How does an antibody grip a surface where lysine and arginine side chains lie among tyrosines and small nonpolar residues? Charged groups give up water when they are covered and need partners in return, while the patches between them call for a close fit. This is the problem posed by the target, a DUF4258 domain-containing protein from the Patescibacteria group. All structures and binding effects here are computed, and only experiments could confirm them.

Target sequence: MFYFTKYAENKFDILNKHKVFFRREQVEDAVACPDKQGRKAGLLTAEKDGVKVIYKKEEGVIKIITFYPVKNV

Starting antibody Fv: VH: QVQLVQSGAEVKKPGASVKVSCKAFGYTSTVYLMHWVRQAPGQGLEWVGWIYSYDNDTNYAQKFQGRVTMTRDTSISTAYMELSRLRSDDTAVYYCAREELDSPDSVIWGQGTMVTVSS VL: DIQMTQSPSSVSASVGDRVTIACRASESVGDNLNWYQQRPGKAPQLLIYAASNLASGVPSRFSGSGSGTDFTLTINSLQPEDFATYYCQQYDDKEYTFGGGTKLEIK

This is the structural model for those sequences.
């Protein structure tokens, strides 16, 4: 199950102001089926389809901390 | 964009405590790690710990557990590192460094604070 | 914690030379490795992130390579302003660690 932090929920509107449009499902899919995964400061990272997601796993919940656009490969 | 300004140099006796401040000026992001890193004279960089801007969660290097406390006062955009039970080998320049979690290439450093512990 | 070993500890080189600096991690850190430059009396500055990416404003004569446990910083066509100490630093683990540093002296 996915849980978005308050900041991550607001990130959609922040990015939209800069004409960057991600759906919630895209962010969730990047975590569930990543093209690239990694770690940062004990947190987890996932990349797919031009989005990079910073998240952590807590008791069966995937907590989305933030996400941002990245260059597609 | 963001500048970090640290408090001035401190001279302390062994057994005392020191509290170093790091004030942010300019545009502020909401998701970052504030790190503290020290450097003894003529020595390399040593990571002390970080505090997470979102929930004030902290993580300290094992050697500092029980002696270091990192806090923030968001009303004045200031982070603090307090180191207790000082000893002579704690003599170092202490830096704050701000790592943005929304940008992989954004790490901004304060000017450093010299802490001298002398008997 | 993850131990970072740099070599050499110091190097002397001339303007225009190519210099390489090595960094080895005690366990895999993937590509979660930064390179920092520290000029005398100054705070460190980020040069390379994620092993191979230039930080904003860093000249293209700097490059990073490697993954896992073995990493290299390369400076092509050394300039006088490159006189500094260089540190690798891993951020894979929640406890960050730095290498011991490499002091670059220009003849």
């Amino acid at each position: 199950m996915f849980y978005f932090t308050k900041y991550a929920e607001n990130k959609f509107d922040i990015l939209n102001k800069h004409k960057v449009f991600f759906r919630r499902e895209q962010v969730e899919d990047a975590v569930a089926c990543p093209d690239k995964q990694g770690r940062k400061a004990g947190l987890l990272t996932a990349e797919k389809d031009g989005v990079k997601v910073i998240y952590k796993k807590e008791e069966g919940v995937i907590k989305i901390i933030t996400f941002y656009p990245v260059k597609n490969v | 964009q963001v500048q970090l300004v640290q408090s001035g140099a401190e001279v302390k006796k062994p057994g005392a405590s020191v509290k170093v401040s790091c004030k942010a000026f300019g545009y502020t992001s909401t998701v970052y790690l504030m790190h503290w890193v020290r450097q003894a004279p003529g020595q390399g960089l040593e990571w002390v710990g970080w505090i997470y801007s979102y929930d004030n969660d902290t993580n300290y290097a094992q050697k500092f557990q029980g002696r270091v406390t990192m806090t923030r006062d968001t009303s004045i955009s200031t982070a603090y590192m307090e180191l207790s039970r000082l000893r002579s080998d704690d003599t170092a320049v202490y830096y704050c460094a701000r790592e943005e979690l929304d940008s992989p290439d954004s790490v901004i450093w304060g000017q450093g604070t010299m802490v001298t512990v002398s008997s | 914690d993850i131990q970072m070993t740099q070599s050499p500890s110091s190097v002397s080189a001339s303007v225009g030379d190519r210099v390489t600096i090595a960094c080895r991690a005690s366990e895999s850190v993937g590509d979660n490795l930064n390179w920092y430059q520290q000029r005398p009396g100054k705070a460190p500055q980020l040069l390379i992130y994620a092993a191979s990416n230039l930080a904003s404003g860093v000249p293209s004569r700097f490059s990073g390579s490697g993954s896992g446990t073995d990493f290299t910083l390369t400076i092509n066509s050394l300039q006088p302003e490159d006189f500094a100490t260089y540190y690798c630093q891993q951020y894979d683990d929640k406890e960050y660690t730095f290498g011991g540093g490499t002091k670059l002296e220009i003849k």

HC and LC mark the antibody's heavy and light chains, each numbered sequentially. Every variant is made from the template, the best design so far, and compared with it.

## HC E99R

Does the HC E99R variant bind more tightly or more loosely than the template? More loosely, by prediction, so the starting design stays. HC E99, in CDR-H3, lies against target K40 and forms a salt bridge with it. The arginine cannot be placed reliably, but reversing the charge beside a lysine probably turns attraction into repulsion.

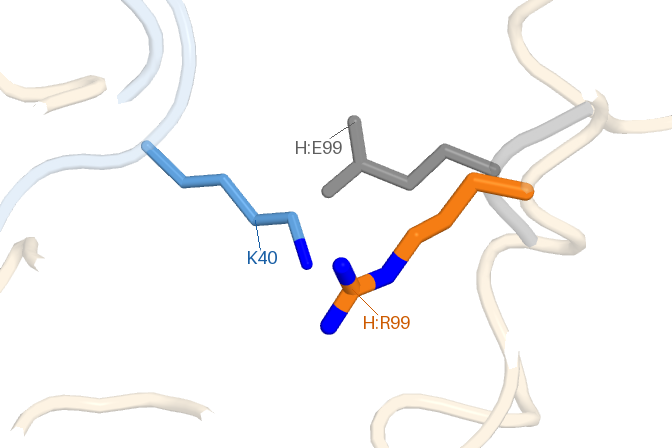
HC E99R is overlaid on the template's pose near target K40, with the old side chain gray, the new one orange and target residues blue. In every panel, a dashed line is a polar contact in that particular model; the description keeps to bonds found in a majority of the models.

## HC D102Y

How does predicted affinity change with HC D102Y? It falls, and the mutation is dropped. This CDR-H3 aspartate packs against target Y7, hydrogen-bonds to target Y7 and T66, and pairs with target K11. The tyrosine's position is uncertain, though a neutral ring cannot replace a salt bridge.

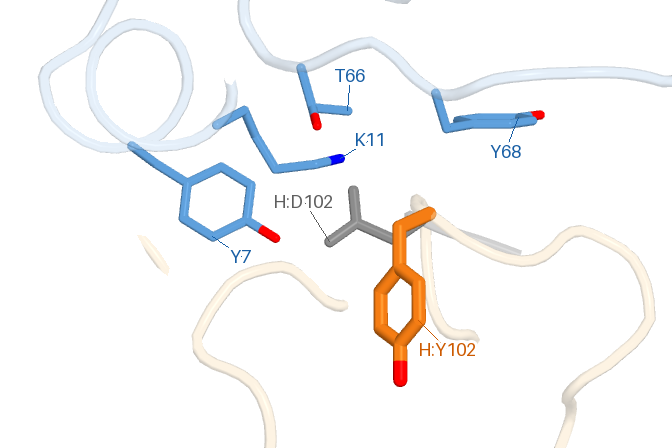
HC D102Y is shown with target Y7, K11, T66 and Y68.

## HC D57E

Is binding preserved in the HC D57E variant? It is predicted to be preserved and improved, and this variant becomes the template. The aspartate, in CDR-H2, has no lasting contact with the target, whereas glutamate just reaches target K56. The extra methylene may bring the negative charge nearer to that lysine, although so light a contact is thin evidence.

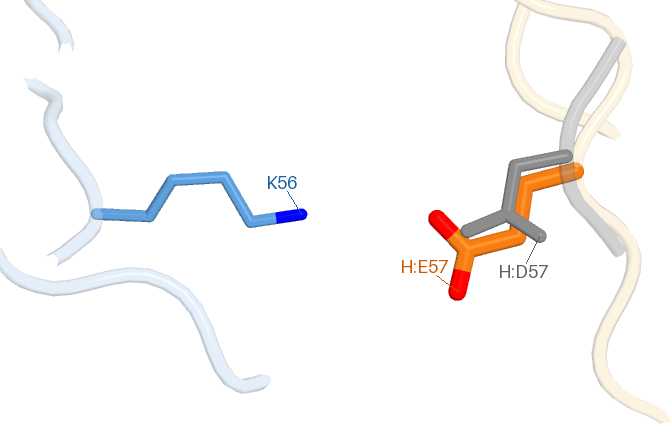
HC D57E is shown with target K56.

## LC K94N

Does LC K94N disrupt association with the target? Yes, severely in the prediction, so lysine stays. LC K94, in CDR-L3, only grazes the target loop residues A41 and G42, and no dependable placement emerges for asparagine. These faint contacts do not explain so large a loss.

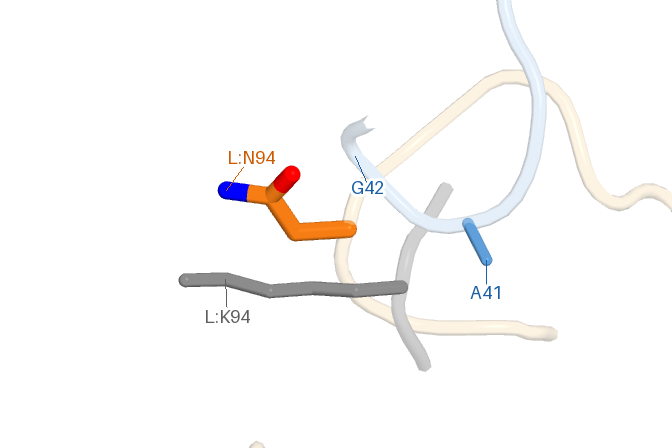
LC K94N appears beside target A41 and G42.

## HC D102E

Is binding tighter or looser with HC D102E? It is predicted to be looser, and the template is unchanged. The aspartate packs against and hydrogen-bonds to target Y7 and T66 while pairing with target K11. Glutamate keeps the charge but cannot be positioned with confidence. This suggests that the network depends on side-chain length as well as charge.

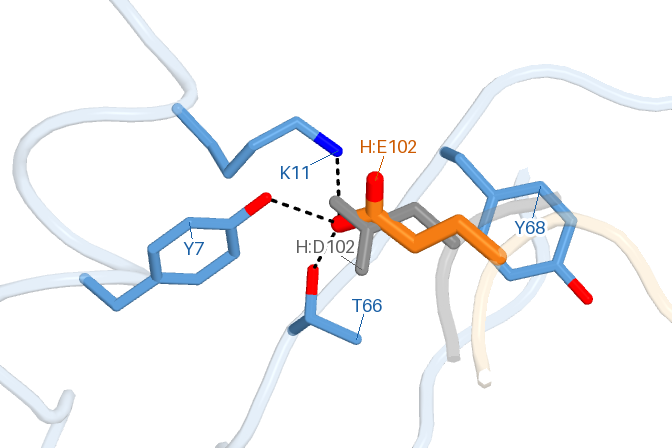
HC D102E appears among target Y7, K11, T66 and Y68.

## HC L101R

What happens to predicted affinity with HC L101R? It falls sharply, so leucine is kept. HC L101, in CDR-H3, rests against target K40, whose long hydrocarbon stem can suit a nonpolar neighbour. Where arginine would settle is unclear, but it plausibly spoils that packing and puts two positive charges together.

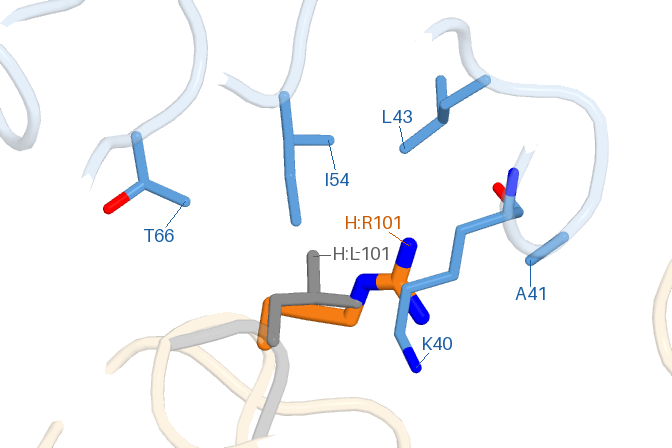
HC L101R is overlaid on the template's pose with target K40, A41, L43, I54 and T66.

## LC K94Y

Does the LC K94Y variant preserve binding? No, predicted binding is greatly reduced, and the variant is set aside. Lysine brushes target A41 and G42, while the tyrosine's contacts remain unresolved. Both tyrosine and asparagine remove a positive charge, which might matter to the antibody's own loop, but the target contacts offer no explanation.

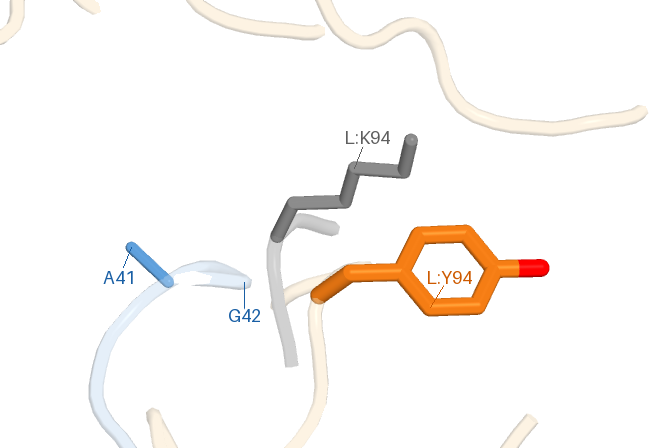
LC K94Y is shown with target A41 and G42.

## HC D102F

Is association disrupted by HC D102F? Yes, modelled association is much weaker, so aspartate remains. Phenylalanine has no reliable placement, and its side chain can supply neither the hydrogen bonds to target Y7 and T66 nor the salt bridge to target K11. Taken with tyrosine and glutamate, it points to a need for a short acidic side chain here.

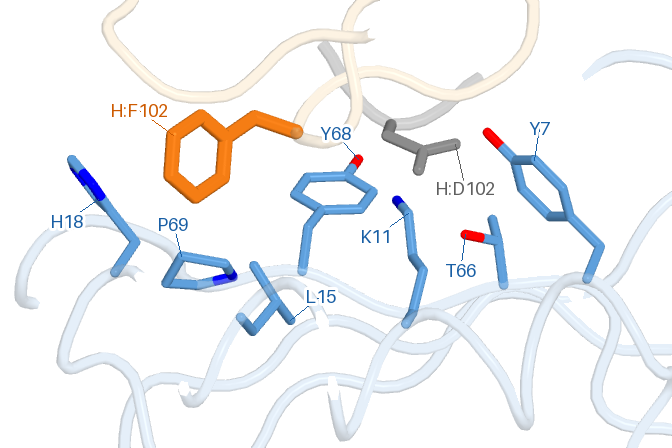
HC D102F is drawn with target residues including Y7, K11, T66 and Y68.

## HC Y52L

Does the HC Y52L variant hold the target more tightly or more loosely? Far more tightly, by prediction, and it becomes the template, carrying HC D57E with it. The CDR-H2 tyrosine only skims target I65, and leucine makes no persistent contact at all.

The gains appear elsewhere: HC D55 forms a salt bridge with target K56, and HC D102 packs against target Y68. Removing the bulky ring may let the surrounding loops settle more closely onto the target.

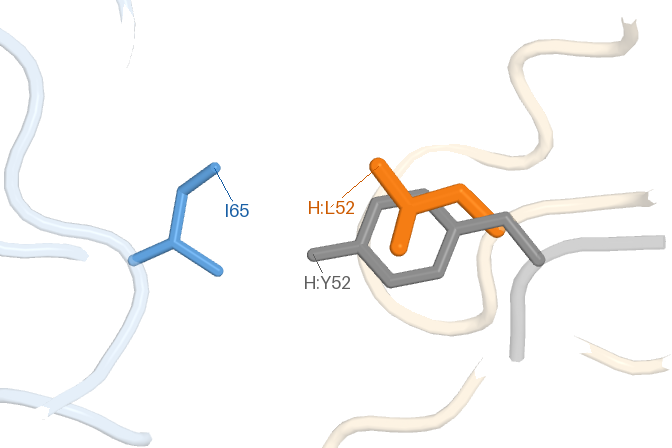
HC Y52L is shown with target I65.

## HC V31P

How does predicted affinity respond to HC V31P? It holds about steady, so the template keeps valine. In CDR-H1, valine packs against target Y7, and proline meets both Y7 and T66 of the target. HC T30 also gains packing with target Y7, but HC Y54 loses its packing with target I65. The gains and the loss may cancel.

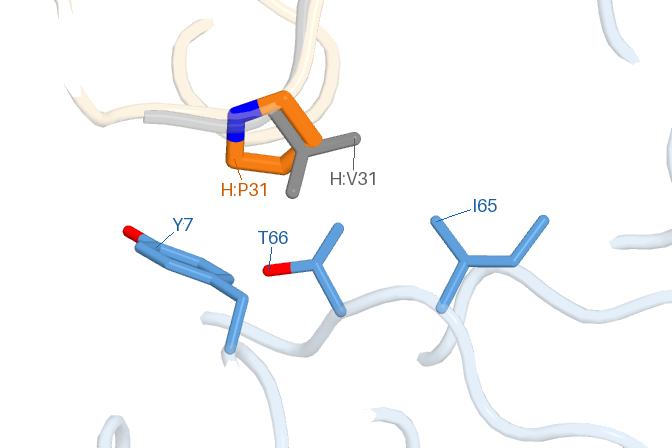
HC V31P appears with target Y7, I65 and T66.

## HC P104I

Is binding maintained with HC P104I? No, it is predicted to be reduced, and proline stays. This CDR-H3 proline lies against target Y68, and isoleucine keeps that contact while adding target V70. HC T30 and HC D102 gain packing with target Y7, as does HC E99 with target K40, but HC D102 loses its packing with target Y68.

That lost contact, or the loss of proline's restraint on the loop backbone, may outweigh the additions.

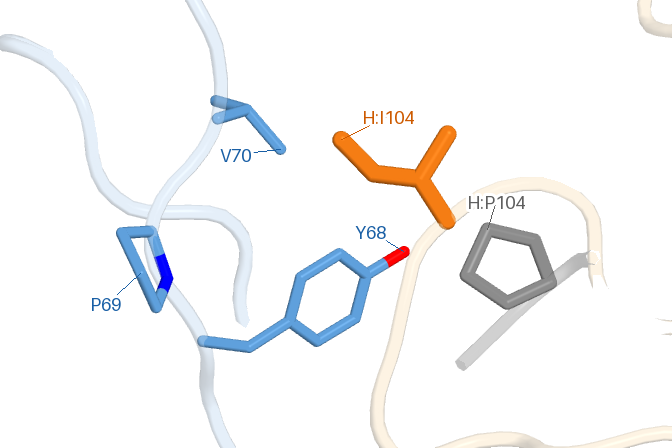
HC P104I is shown with target Y68, P69 and V70.

## LC D93Y

Does LC D93Y disturb association? Yes, computed association weakens, and the mutation is not kept. The CDR-L3 aspartate forms a salt bridge with target R39. Tyrosine instead packs against that arginine, and its backbone hydrogen-bonds to the backbone of target A41. These contacts apparently fail to repay the cost of the swap, which could involve fitting the tyrosine as well as losing the charge.

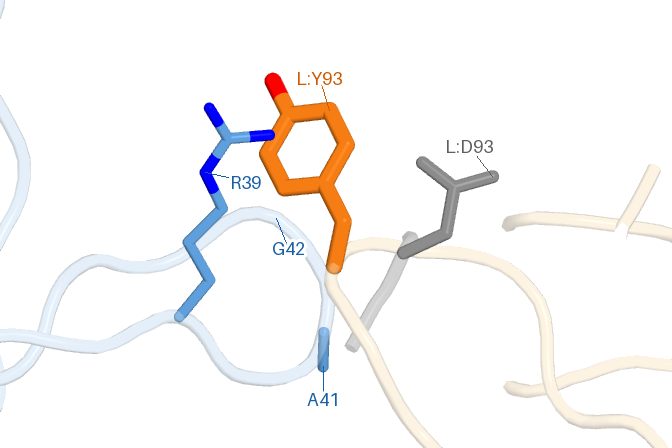
LC D93Y appears with target R39, A41 and G42.

## HC D55W

Does HC D55W tighten or loosen binding? It loosens predicted binding greatly, so the template stands. The CDR-H2 aspartate pairs with target K56, whereas tryptophan spreads across target T5, K56, K63 and I65. Next door, HC Y54 gains a hydrogen bond to the backbone of target K6 but loses its packing with target I65. Covering lysines with a large ring while removing a countercharge is probably costly.

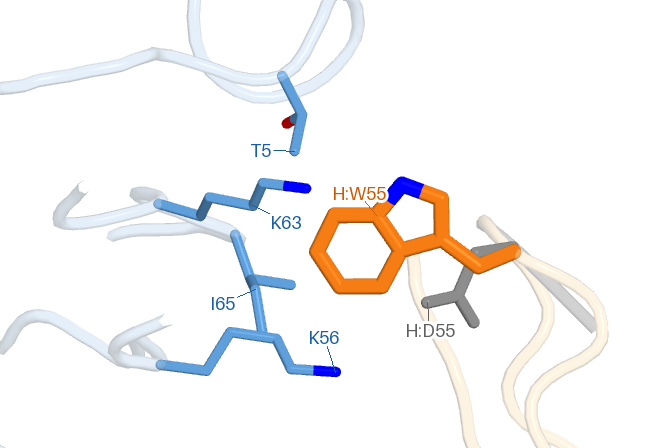
HC D55W is drawn with target T5, K56, K63 and I65.

## LC N32D

What does LC N32D do to predicted affinity? It leaves it about level, and asparagine is retained. LC N32, in CDR-L1, hydrogen-bonds to the backbone of target R39, while aspartate makes no stable contact. Either that bond contributes little, or an added negative charge near this basic surface makes up for it.

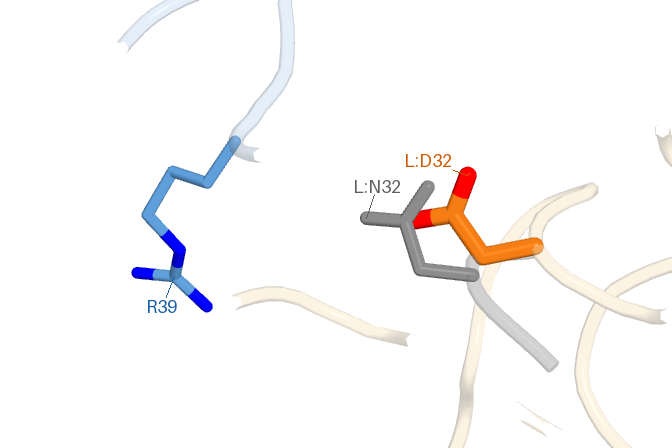
LC N32D is shown with target R39.

## LC D93F

Is binding preserved with LC D93F? Yes, predicted binding is essentially preserved, and the template does not change. The salt bridge to target R39 gives way to glancing contacts with target R39, A41 and G42. That bridge therefore seems dispensable, and its loss alone cannot explain the tyrosine result. The two rings differ by a hydroxyl, but the contacts do not show why this matters.

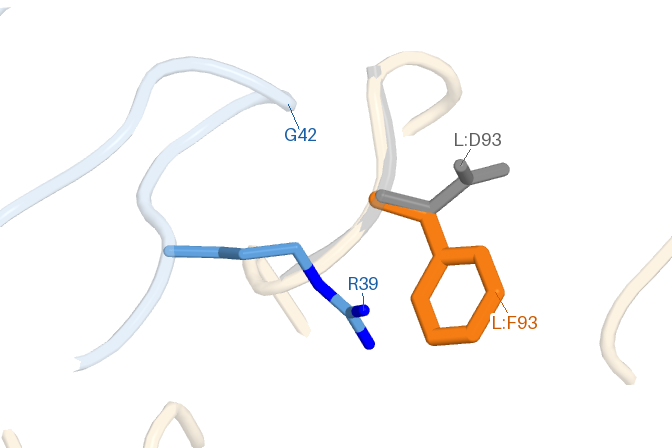
LC D93F appears beside target R39 and G42.

## LC Y96F

Does LC Y96F interfere with association? Yes, the predicted loss is large, so tyrosine stays. Both rings pack against target A41 from CDR-L3, leaving the result unexplained by target contacts. The hydroxyl might support the antibody's own structure or a bound water, though this is conjecture.

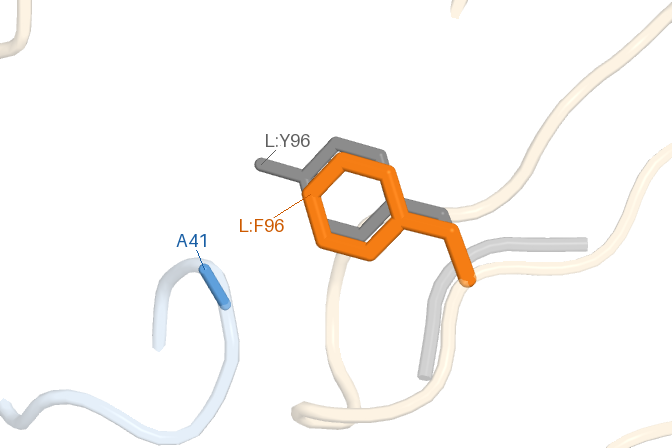
LC Y96F is shown with target A41.

## HC T30H

Is the HC T30H variant a tighter or a looser binder than the template? Neither: it is predicted to bind about as well, and is not carried forward. Threonine, in CDR-H1, only brushes target Y7, while histidine packs against it. As with HC V31P, extra contact around this tyrosine seems to bring little net benefit.

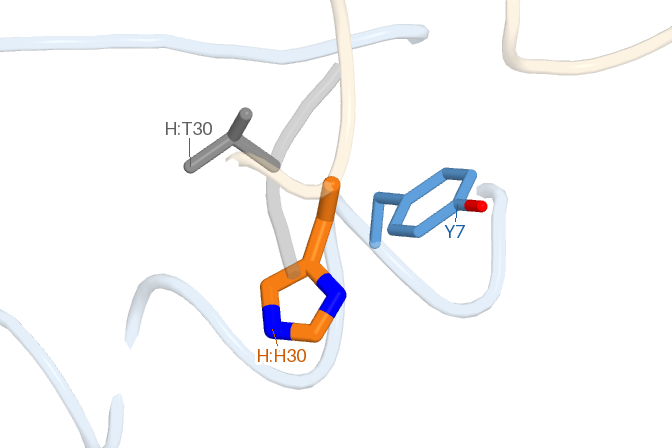
HC T30H appears beside target Y7.

## LC K94L

How does predicted affinity shift with LC K94L? It falls steeply, and lysine is retained. Leucine grazes target A41 and G42 just as lysine does, so the contacts again give no reason. With polar, aromatic and aliphatic replacements all faring badly, lysine may contribute through its charge or by supporting the shape of CDR-L3.

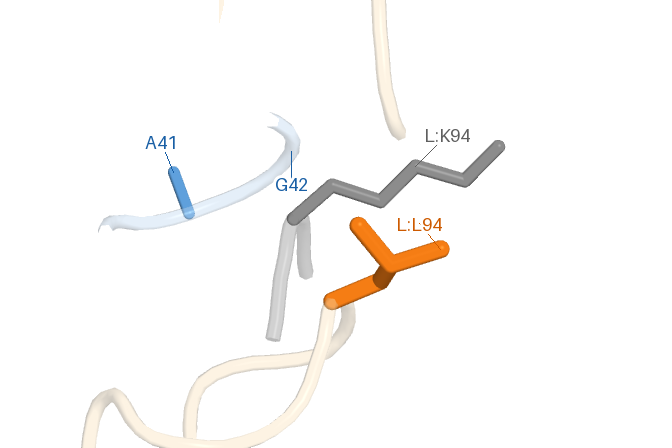
LC K94L is drawn with target A41 and G42.

## What the predictions favor

The best design overall is HC Y52L + HC D57E. It is predicted to bind far better than the starting antibody, with moderate confidence in the modelled interface.

Final sequence: VH: QVQLVQSGAEVKKPGASVKVSCKAFGYTSTVYLMHWVRQAPGQGLEWVGWILSYDNETNYAQKFQGRVTMTRDTSISTAYMELSRLRSDDTAVYYCAREELDSPDSVIWGQGTMVTVSS VL: DIQMTQSPSSVSASVGDRVTIACRASESVGDNLNWYQQRPGKAPQLLIYAASNLASGVPSRFSGSGSGTDFTLTINSLQPEDFATYYCQQYDDKEYTFGGGTKLEIK

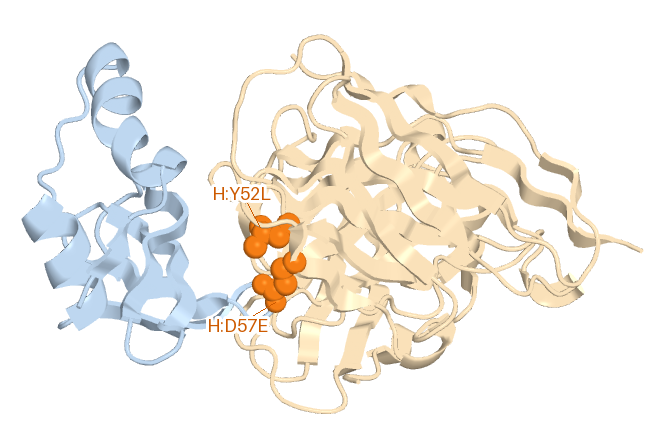
The whole final complex shows the target in pale blue and the antibody in pale orange, with the side chains of HC Y52L + HC D57E as orange spheres.

The predictions favor acidic side chains facing the target's lysines. HC E99 pairs with target K40, and in the final design both HC D55 and HC E57 pair with target K56. Reach matters too: glutamate does better at HC 57, while aspartate does better at HC 102, where it links target Y7, K11, T66 and Y68. LC D31 and LC D92 add salt bridges to target K36 and R39 respectively, though no variant tests them.

Around these charges, the favored packing comes from HC L101 on target K40, HC P104 on target Y68 and LC Y96 on target A41. The backbones of LC Y91 and LC D92 hydrogen-bond to the target loop at A41 and G42. Positions with little direct contact also count, with leucine preferred to tyrosine at HC 52 and lysine preferred to every replacement tried at LC 94.

The predictions argue against arginine beside target K40, aromatic rings in place of HC D55 or HC D102, and removal of the LC Y96 hydroxyl. HC 30, HC 31 and LC 32 tolerate the mutations tried, and LC 93 accepts phenylalanine but does worse with tyrosine. On this surface, well-placed charge partners are expected to serve a binder better than extra packing from larger side chains.